# Reading an interface between a nanobody and a GIN-domain adhesin head

The surface in question is mixed. A helix and neighbouring strands offer a greasy patch of leucine, methionine and alanine side chains, while nearby loops and the helix's edge carry acidic groups. The target is an auto-transporter adhesin head GIN domain-containing protein from Bacteroidota, and the binder covering this surface is a nanobody, a single antibody domain that makes contact mainly through three loops, CDR1, CDR2 and CDR3. Every structure and every outcome here is computed by a structure prediction model; none has been tested at the bench.

Target sequence: MANVDHPNKQGVFEVVSSFAIKRRGEFYFLGQIKEGKLEVDWYLNITLNSSLALTIKVDTIEDIEITGEKSSYKLIISKEDPEMLDLLLGMSIENEYVDVTINGED

Starting binder: QVQLVEYGGGSVQAGGYLRLSCVASGSTRSILFMGWYRQAPGKERELVASINVLLVAKYADSVKGRFTISRDNAKNTVYLQMNSLKPEDTAVYYCAAKAYTPRRRTYWGQGTQVTVSS

This is the structural model for those sequences.
């Protein structure tokens, strides 16, 4: 079945793992760009199920070299309040493909 | 837009119970948190309980052990079971829903009166 494309979809990011640093108010997505591109102030669109979705603003992008790995990774950083950090940690987002968009929806 | 409709307020004697419900309608896909706040005359609105889409709840200290929040994600409905009610629980209770769009909006119901007489 064809997926619903987000308006202004610019790419696909594979989230390999995710974590938070609560004292900094930050959530982190470690992964790679699989299609297109990703820029600061754009959005990651994470689908939780058919009825629920969330949109995460990209505040910072860091290039990361992982010891023992040949390929480089991107670390995507989002500023979030504590209750959102707890929710994102509870989702245990890993090994997921997410759409990248210029505008957040709604 | 999101509209919230509360049900279940009323008057009860101390030691009694009430069950509130709140149904969200409209653009609900991004509502990741729902909850109940209350406001007594002359006081500021305070959080009573909140619950996220993973059904993890938080409570104000004053209601822990007496109130239970629950949520039906499929129905976009949040409930508050209020047991062992005290006169201090008398307030207007408001349903709230937080949308996690870029604007991070909070939507509010019109409120429902809960009155606990001694």
């Amino acid at each position: 079945m064809a997926n619903v494309d987000h308006p202004n979809k610019q790419g696909v990011f594979e989230v390999v793992s995710s974590f938070a640093i609560k004292r900094r108010g930050e959530f982190y997505f470690l992964g790679q760009i699989k299609e297109g591109k990703l820029e600061v102030d754009w959005y990651l669109n994470i689908t939780l199920n058919s009825s629920l979705a969330l949109t995460i603003k990209v505040d910072t992008i860091e290039d990361i070299e992982i010891t023992g790995e040949k390929s480089s990774y991107k670390l995507i950083i989002s500023k979030e309040d504590p209750e959102m950090l707890d929710l994102l940690l509870g989702m245990s987002i890993e090994n997921e493909y997410v759409d990248v968009t210029i505008n957040g929806e709604d | 837009q999101v509209q919230l409709v509360e049900y279940g307020g009323g008057s009860v004697q101390a030691g009694g119970y009430l069950r509130l419900s709140c149904v969200a309608s409209g653009s609900t896909r991004s509502i990741l948190f729902m909850g109940w706040y209350r406001q007594a005359p002359g006081k500021e609105r305070e959080l009573v309980a909140s619950i996220n889409v993973l059904l993890v709840a938080k409570y104000a200290d004053s209601v822990k052990g007496r109130f239970t929040i629950s949520r039906d994600n499929a129905k976009n409905t949040v409930y508050l079971q209020m047991n062992s009610l005290k006169p201090e629980d008398t307030a207007v209770y408001y349903c709230a829903a937080k949308a996690y769009t870029p604007r991070r909006r909070t939507y509010w119901g019109q409120g429902t009166q809960v009155t606990v007489s001694s």

Residues are numbered sequentially along each chain as shown, not by an antibody scheme. In the starting model, the binder's Leu32 and Phe33 (CDR1) and its Asn52, Val53 and Leu54 (CDR2) lie over the greasy patch, all of them touching the target's Leu87. The binder's Arg29 and Ser30 (CDR1) sit near the strand and loop residues Ala53 and Asp106 of the target. In CDR3, Lys98 and Arg104 form salt bridges with the target's Glu83 and Glu80. This design is the first incumbent.

## The greasy patch under CDR1 and CDR2

Would you be able to tell me whether L54W/K98R damages the interface between this binder and the target? Yes, binding is predicted to suffer badly, and the incumbent stays. The binder's Leu54 rests against the target's Leu87, Gly90 and Met91, and Lys98 pairs with the target's Glu83. With both replacements the model finds no placement it trusts, so there are no new contacts to read. Arginine keeps lysine's charge; tryptophan is much larger than leucine and may crowd this spot, but the pair cannot be separated.

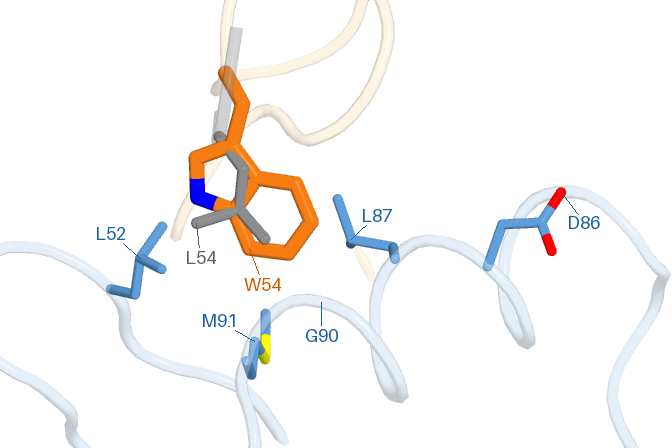
Close-up of L54W, with the old side chain gray, the new one orange, and the target's Leu52, Asp86, Leu87, Gly90 and Met91 blue. Throughout, dashed lines are the polar contacts of just the one model drawn; some don't hold up in repeat predictions, and the text doesn't count them.

Is L32S deleterious to binding of the target? Yes, it is predicted to be deleterious, by a plain margin, so the incumbent is kept. Leu32, in CDR1, packs against the target's Leu54, Met84 and Leu87. Serine manages only a faint touch on Leu87. The likely reason is that a small, polar side chain fills little of a greasy surface.

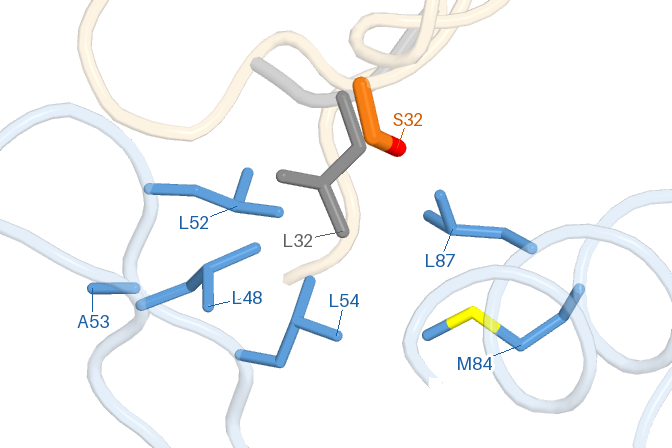
Close-up of L32S beside the target's Leu48, Leu52, Ala53, Leu54, Met84 and Leu87.

Would the R29W/K98H variant hurt the binder's grip on the target? Yes, the model expects weaker binding, and the candidate is dropped. Arg29 packs on the target's Ser51 and shares a backbone-to-backbone hydrogen bond with its Ala53; Trp29 only grazes Ser51 and Asp106. Lys98 has a salt bridge with the target's Glu83, whereas His98 has no steady partner. The binder's Val53 also loses its contact with the target's Leu87. Histidine is usually less charged than lysine, which may explain the lost salt bridge, but the two replacements share the blame.

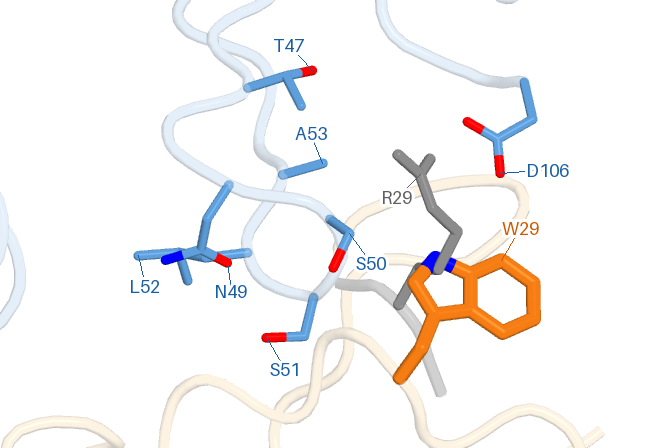
Close-up of R29W beside the target's Thr47, Asn49, Ser50, Ser51, Leu52, Ala53 and Asp106.

Would you be able to tell me whether L32I, which swaps one greasy side chain for another, damages the interface? Yes, binding is predicted to suffer, and the incumbent stands. Ile32 still packs on the target's Leu87 but loses Leu54 and Met84. Isoleucine is as greasy as leucine but branches differently, so shape probably matters here as well as polarity.

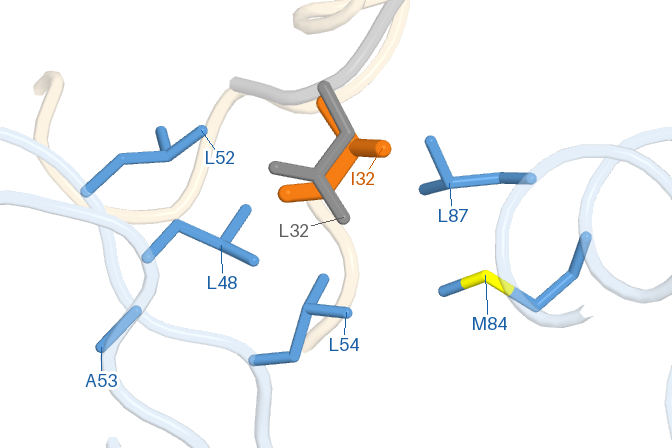
Close-up of L32I beside the target's Leu48, Leu52, Ala53, Leu54, Met84 and Leu87.

## Where CDR1 meets the tip of CDR3

Is F33L/T101I deleterious to binding of the target? Yes, severely so by prediction, and the incumbent is unchanged. Phe33 in CDR1 covers the target's Glu83, Met84 and Leu87, while Thr101 in CDR3 packs on its Asp106. The model does not settle on a reliable placement for the variant. Leucine is smaller than phenylalanine and lacks its ring, so lost coverage of the helix is a possible cause, though T101I came with it.

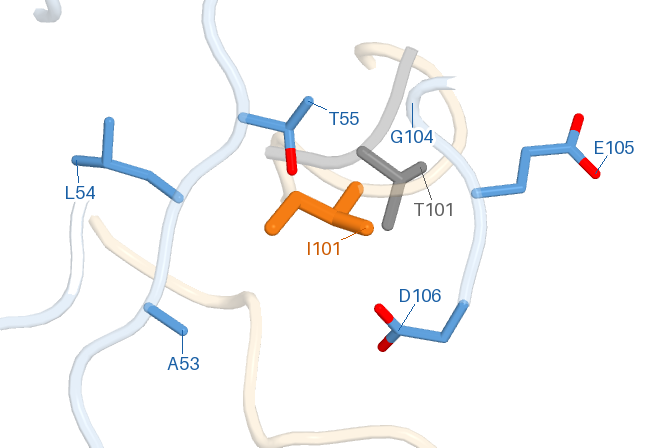
Close-up of T101I beside the target's Ala53, Leu54, Thr55, Gly104, Glu105 and Asp106.

Would the S30G/T101F/R103S variant hurt the binder's grip on the target? No, it is predicted to improve it plainly, and it becomes the new incumbent. Ser30 gives up a hydrogen bond to the target's Asp106, and Gly30 just brushes Ala53. Thr101 leaves Asp106, while Phe101 packs on the target's Ala53 and Leu54. Arg103 had no steady partner; Ser103 lightly meets Gly104. The binder's Tyr100 gains a backbone-to-backbone hydrogen bond with the target's Thr55, although Pro102 loses Tyr43 and Gly104, and the binder's Leu54 loses Met91. A large aromatic ring suits a greasy strand, a plausible reason for the gain, but the three replacements arrive together.

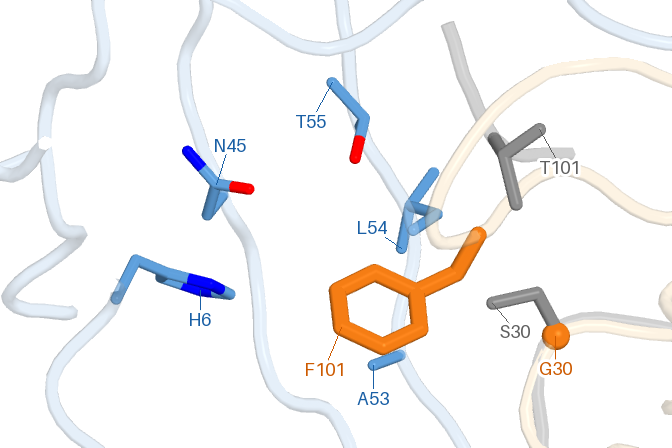
Close-up of T101F and S30G, with the old binder laid onto the new pose, beside the target's His6, Asn45, Ala53, Leu54 and Thr55.

Would you be able to tell me whether N52R/F101L damages the interface? Yes, a large loss of binding is predicted, and the incumbent remains. Asn52 in CDR2 packs on the target's Leu87, and Phe101 on its Ala53 and Leu54. No trustworthy arrangement emerges for the variant. Arginine brings charge and bulk towards a greasy leucine, and leucine gives up phenylalanine's ring; either could contribute.

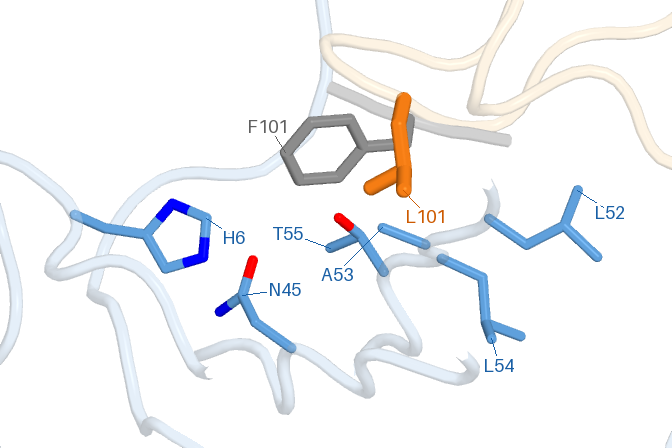
Close-up of F101L, with the variant laid onto the earlier design's pose, beside the target's His6, Asn45, Leu52, Ala53, Leu54 and Thr55.

## The arginines at the edges

Is R104Y/R105Y deleterious to binding of the target? Yes, strongly, according to the model, so the incumbent holds its place. Arg104 makes a salt bridge with the target's Glu80 and a hydrogen bond to the backbone of its Thr55. Tyr104 has no steady contact, and position 105 has none before or after. Elsewhere, Arg29 loses the target's Leu52 and Ala53, and Tyr100 loses its backbone bond with Thr55; the binder's Leu54 regains Met91. Tyrosine has no positive charge to offer Glu80, which probably accounts for part of the loss.

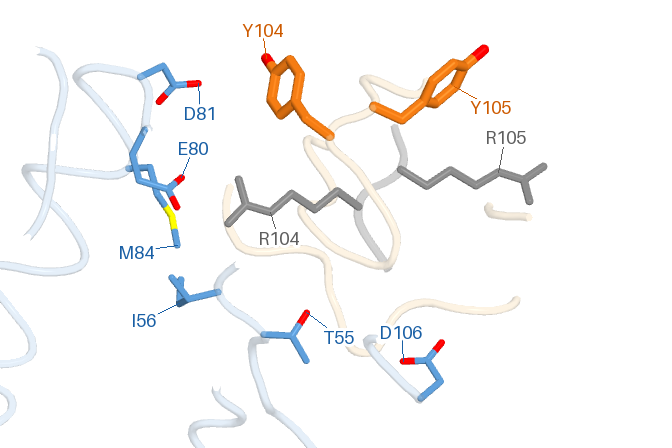
Close-up of R104Y and R105Y beside the target's Thr55, Ile56, Glu80, Asp81, Met84 and Asp106.

Would the R29S variant hurt the binder's grip on the target? Yes, it is expected to weaken binding greatly, and the incumbent is retained. Arg29 bonds to the backbone of the target's Ser50 and packs on Ser51, Leu52 and Ala53; Ser29 merely skims Leu52. The whole binder shifts. Tyr100 picks up the target's Asp81 but drops its backbone bond with Thr55, and Phe101 loses Ala53. Serine is probably too short to replace arginine's reach.

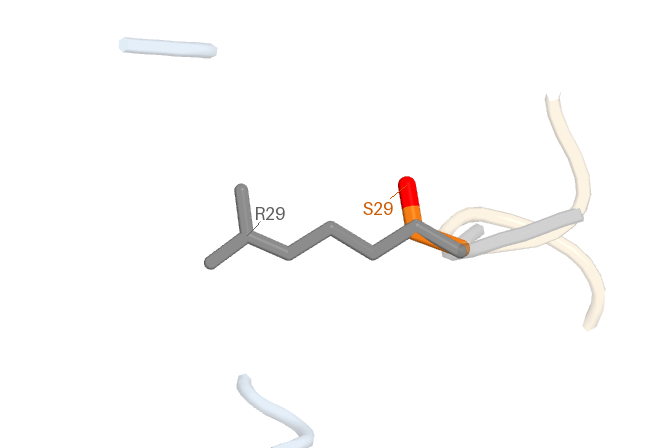
Close-up of R29S, with the old binder laid onto the new pose; no target residue is close enough to be drawn.

## The aromatic position in CDR3

Would you be able to tell me whether F101W damages the interface? No, it likely benefits binding, by a plain predicted margin, and it is the new incumbent. Phe101 packs on the target's Ala53 and Leu54; Trp101 keeps both and adds Thr47. Arg29 gains Ser50 but loses Leu52, Leu32 gains Met91, and Tyr100 gains the target's Leu54. The salt bridge between Lys98 and the target's Glu83 disappears, yet the prediction still improves. Tryptophan's larger aromatic surface is the likely advantage.

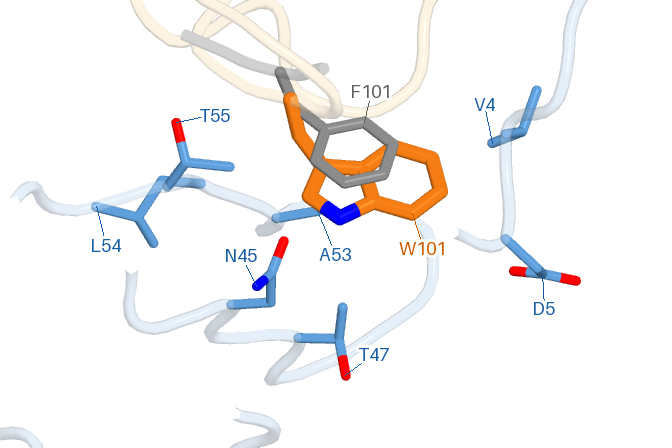
Close-up of F101W beside the target's Val4, Asp5, Asn45, Thr47, Ala53, Leu54 and Thr55.

Is N52Y/S103K/R104V deleterious to binding of the target? Yes, heavily so in the model, and the incumbent is untouched. Asn52 packs on the target's Leu87, Ser103 on its Glu105, and Arg104 holds Glu80 and the backbone of Thr55. With all three replaced, no dependable placement appears. Valine cannot form Arg104's salt bridge, a likely contributor, but the separate effects remain unknown.

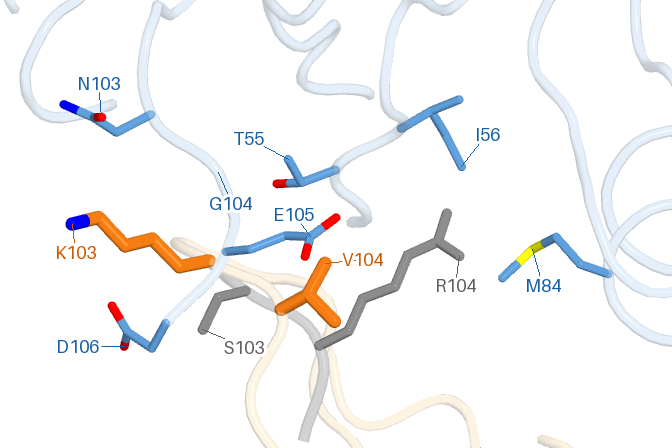
Close-up of S103K and R104V beside the target's Thr55, Ile56, Met84, Asn103, Gly104, Glu105 and Asp106.

Would the W101Y variant hurt the binder's grip on the target? No, binding is predicted to hold steady; with no clear gain, the incumbent keeps its tryptophan. Tyr101 still packs on the target's Ala53 and Leu54, exchanging Thr47 for Thr55. Lys98 regains Glu83 and the binder's Leu54 regains Met91, while Arg29 loses Ser50 and a bond to the backbone of Asn49, and Leu32 loses Met91. Tyrosine is also a large aromatic, which may be why little changes overall.

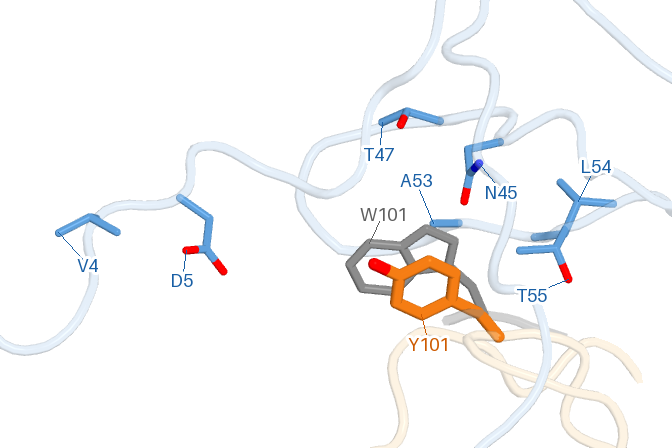
Close-up of W101Y beside the target's Val4, Asp5, Asn45, Thr47, Ala53, Leu54 and Thr55.

Would you be able to tell me whether G30S damages the interface? Yes, binding is predicted to suffer, and Gly30 stays in the incumbent. Gly30 only brushes the target's Ser51 and Ala53, whereas Ser30 gains a hydrogen bond to the backbone of Ala53. Next door, however, Arg29 loses Ser50, Ala53 and its bond to the backbone of Asn49. The new bond apparently does not repay those losses.

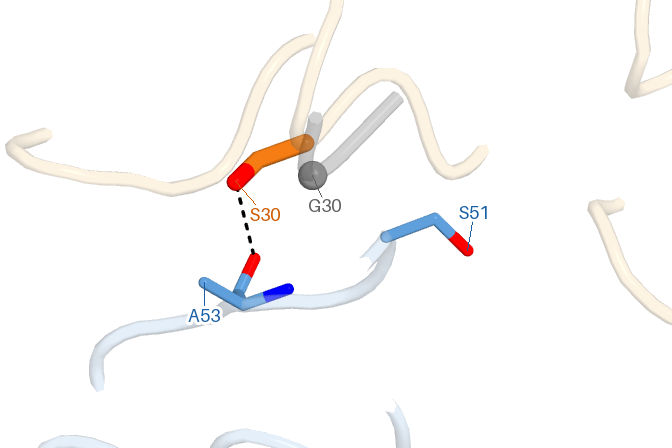
Close-up of G30S beside the target's Ser51 and Ala53.

Is L54M/W101Y deleterious to binding of the target? Yes, it is predicted to be, plainly, and the incumbent persists. The binder's Leu54 packs on the target's Leu87 and Gly90; Met54 keeps only Leu87. Tyr101 makes the same contacts as when tried alone, Lys98 regains Glu83, and Arg29 gains Leu52, but Leu32 loses Met91. Since W101Y by itself is roughly neutral, L54M is the likelier source of the loss.

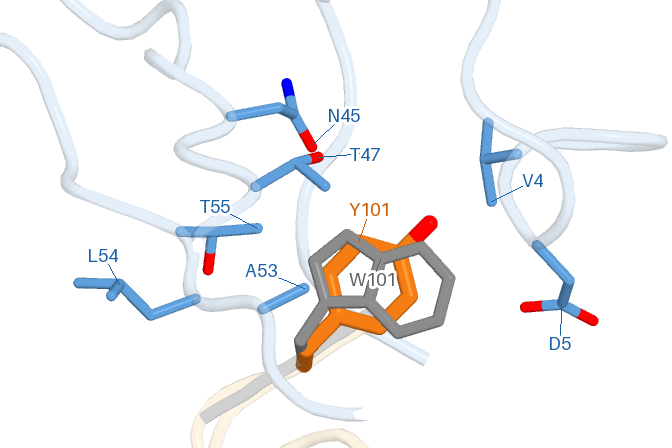
Close-up of W101Y beside the target's Val4, Asp5, Asn45, Thr47, Ala53, Leu54 and Thr55.

## CDR2 and the far side of CDR3

Would the V53M/S103D variant hurt the binder's grip on the target? Yes, it is predicted to weaken binding severely, and the incumbent survives. Met53 packs on the target's Leu52 just as Val53 does. Asp103 has no steady contact where Ser103 packs on Glu105, and Leu32 loses Met91. Aspartate and Glu105 are both negative, so repulsion may contribute, but these few changes do not fully explain so large a drop.

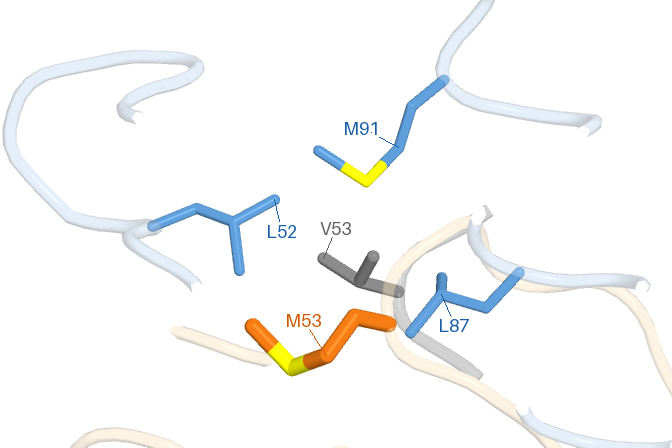
Close-up of V53M beside the target's Leu52, Leu87 and Met91.

Would you be able to tell me whether L32A/P102R damages the interface? No, it likely benefits binding, with a plain predicted gain, and the pair enters the incumbent. Leu32 packs on the target's Leu54, Leu87 and Met91; Ala32 only lightly touches the first two. Pro102 has faint contacts with Val4, Thr55 and Gly104. Arg102 instead forms a salt bridge with Asp106, hydrogen bonds to Asn45, Thr101 and the backbone of Asn103, and backbone bonds to Thr55 and Asp106, while packing on Gly104 and Asp106. Arg29 trades Ser50 and the backbone of Asn49 for a bond to Thr47, and Tyr100 loses the target's Leu54. Arginine's positive charge suits Asp106, and its new contacts may outweigh what alanine gives up.

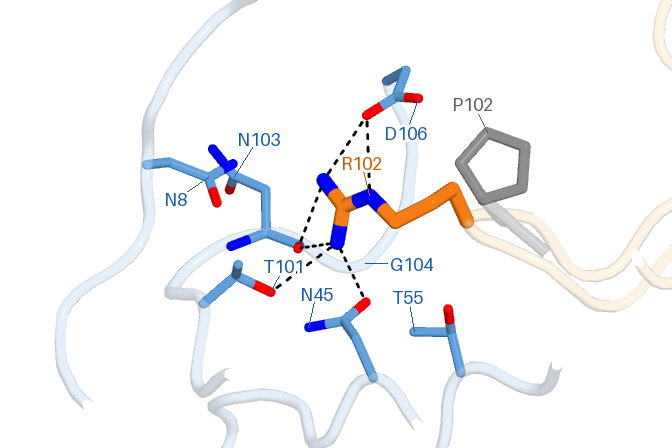
Close-up of P102R beside the target's Asn8, Asn45, Thr55, Thr101, Asn103, Gly104 and Asp106.

## The finished interface

The last incumbent is the best design overall, and is predicted to be far better than the start. It carries S30G, L32A, T101W, P102R and R103S.

Final binder: QVQLVEYGGGSVQAGGYLRLSCVASGSTRGIAFMGWYRQAPGKERELVASINVLLVAKYADSVKGRFTISRDNAKNTVYLQMNSLKPEDTAVYYCAAKAYWRSRRTYWGQGTQVTVSS

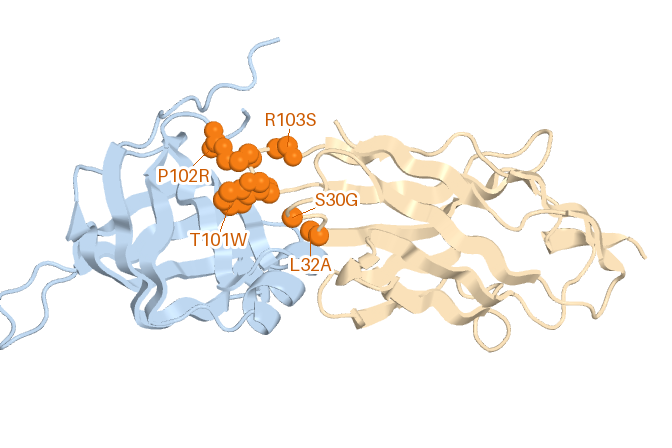
The whole final complex, with the target pale blue, the binder pale orange, and the side chains that differ from the start shown as orange spheres.

## What this target wants from a binder

The predictions favor a greasy centre with positive charge around it. Over the target's Ala53 and Leu54, position 101 of the binder favors a large aromatic: tryptophan improves on phenylalanine, and tyrosine roughly matches tryptophan. Isoleucine and leucine appear there only in failing combinations, so they remain doubtful. On the helix, Leu54 of the binder is best left alone, and Phe33 is worth keeping, though its only replacement came with another. Leucine at position 32 beats serine and isoleucine, while alanine is acceptable alongside P102R.

Around that centre, arginine is favored at position 29, where serine alone is costly, and at 104, facing Glu80, though every test there was combined with others. Arginine at 102 looks well matched to Asp106. Glycine at 30 is preferred to serine, perhaps because it leaves Arg29 better placed. Lys98 is less certain: its salt bridge can vanish while the prediction improves.

The patterns to avoid are small or polar side chains on the greasy patch, loss of the arginines facing the acidic edge, and judging a replacement by one new hydrogen bond while its neighbours lose their contacts. Changes at 52, 53 and 103 carry a weaker warning, since their failures always came in company.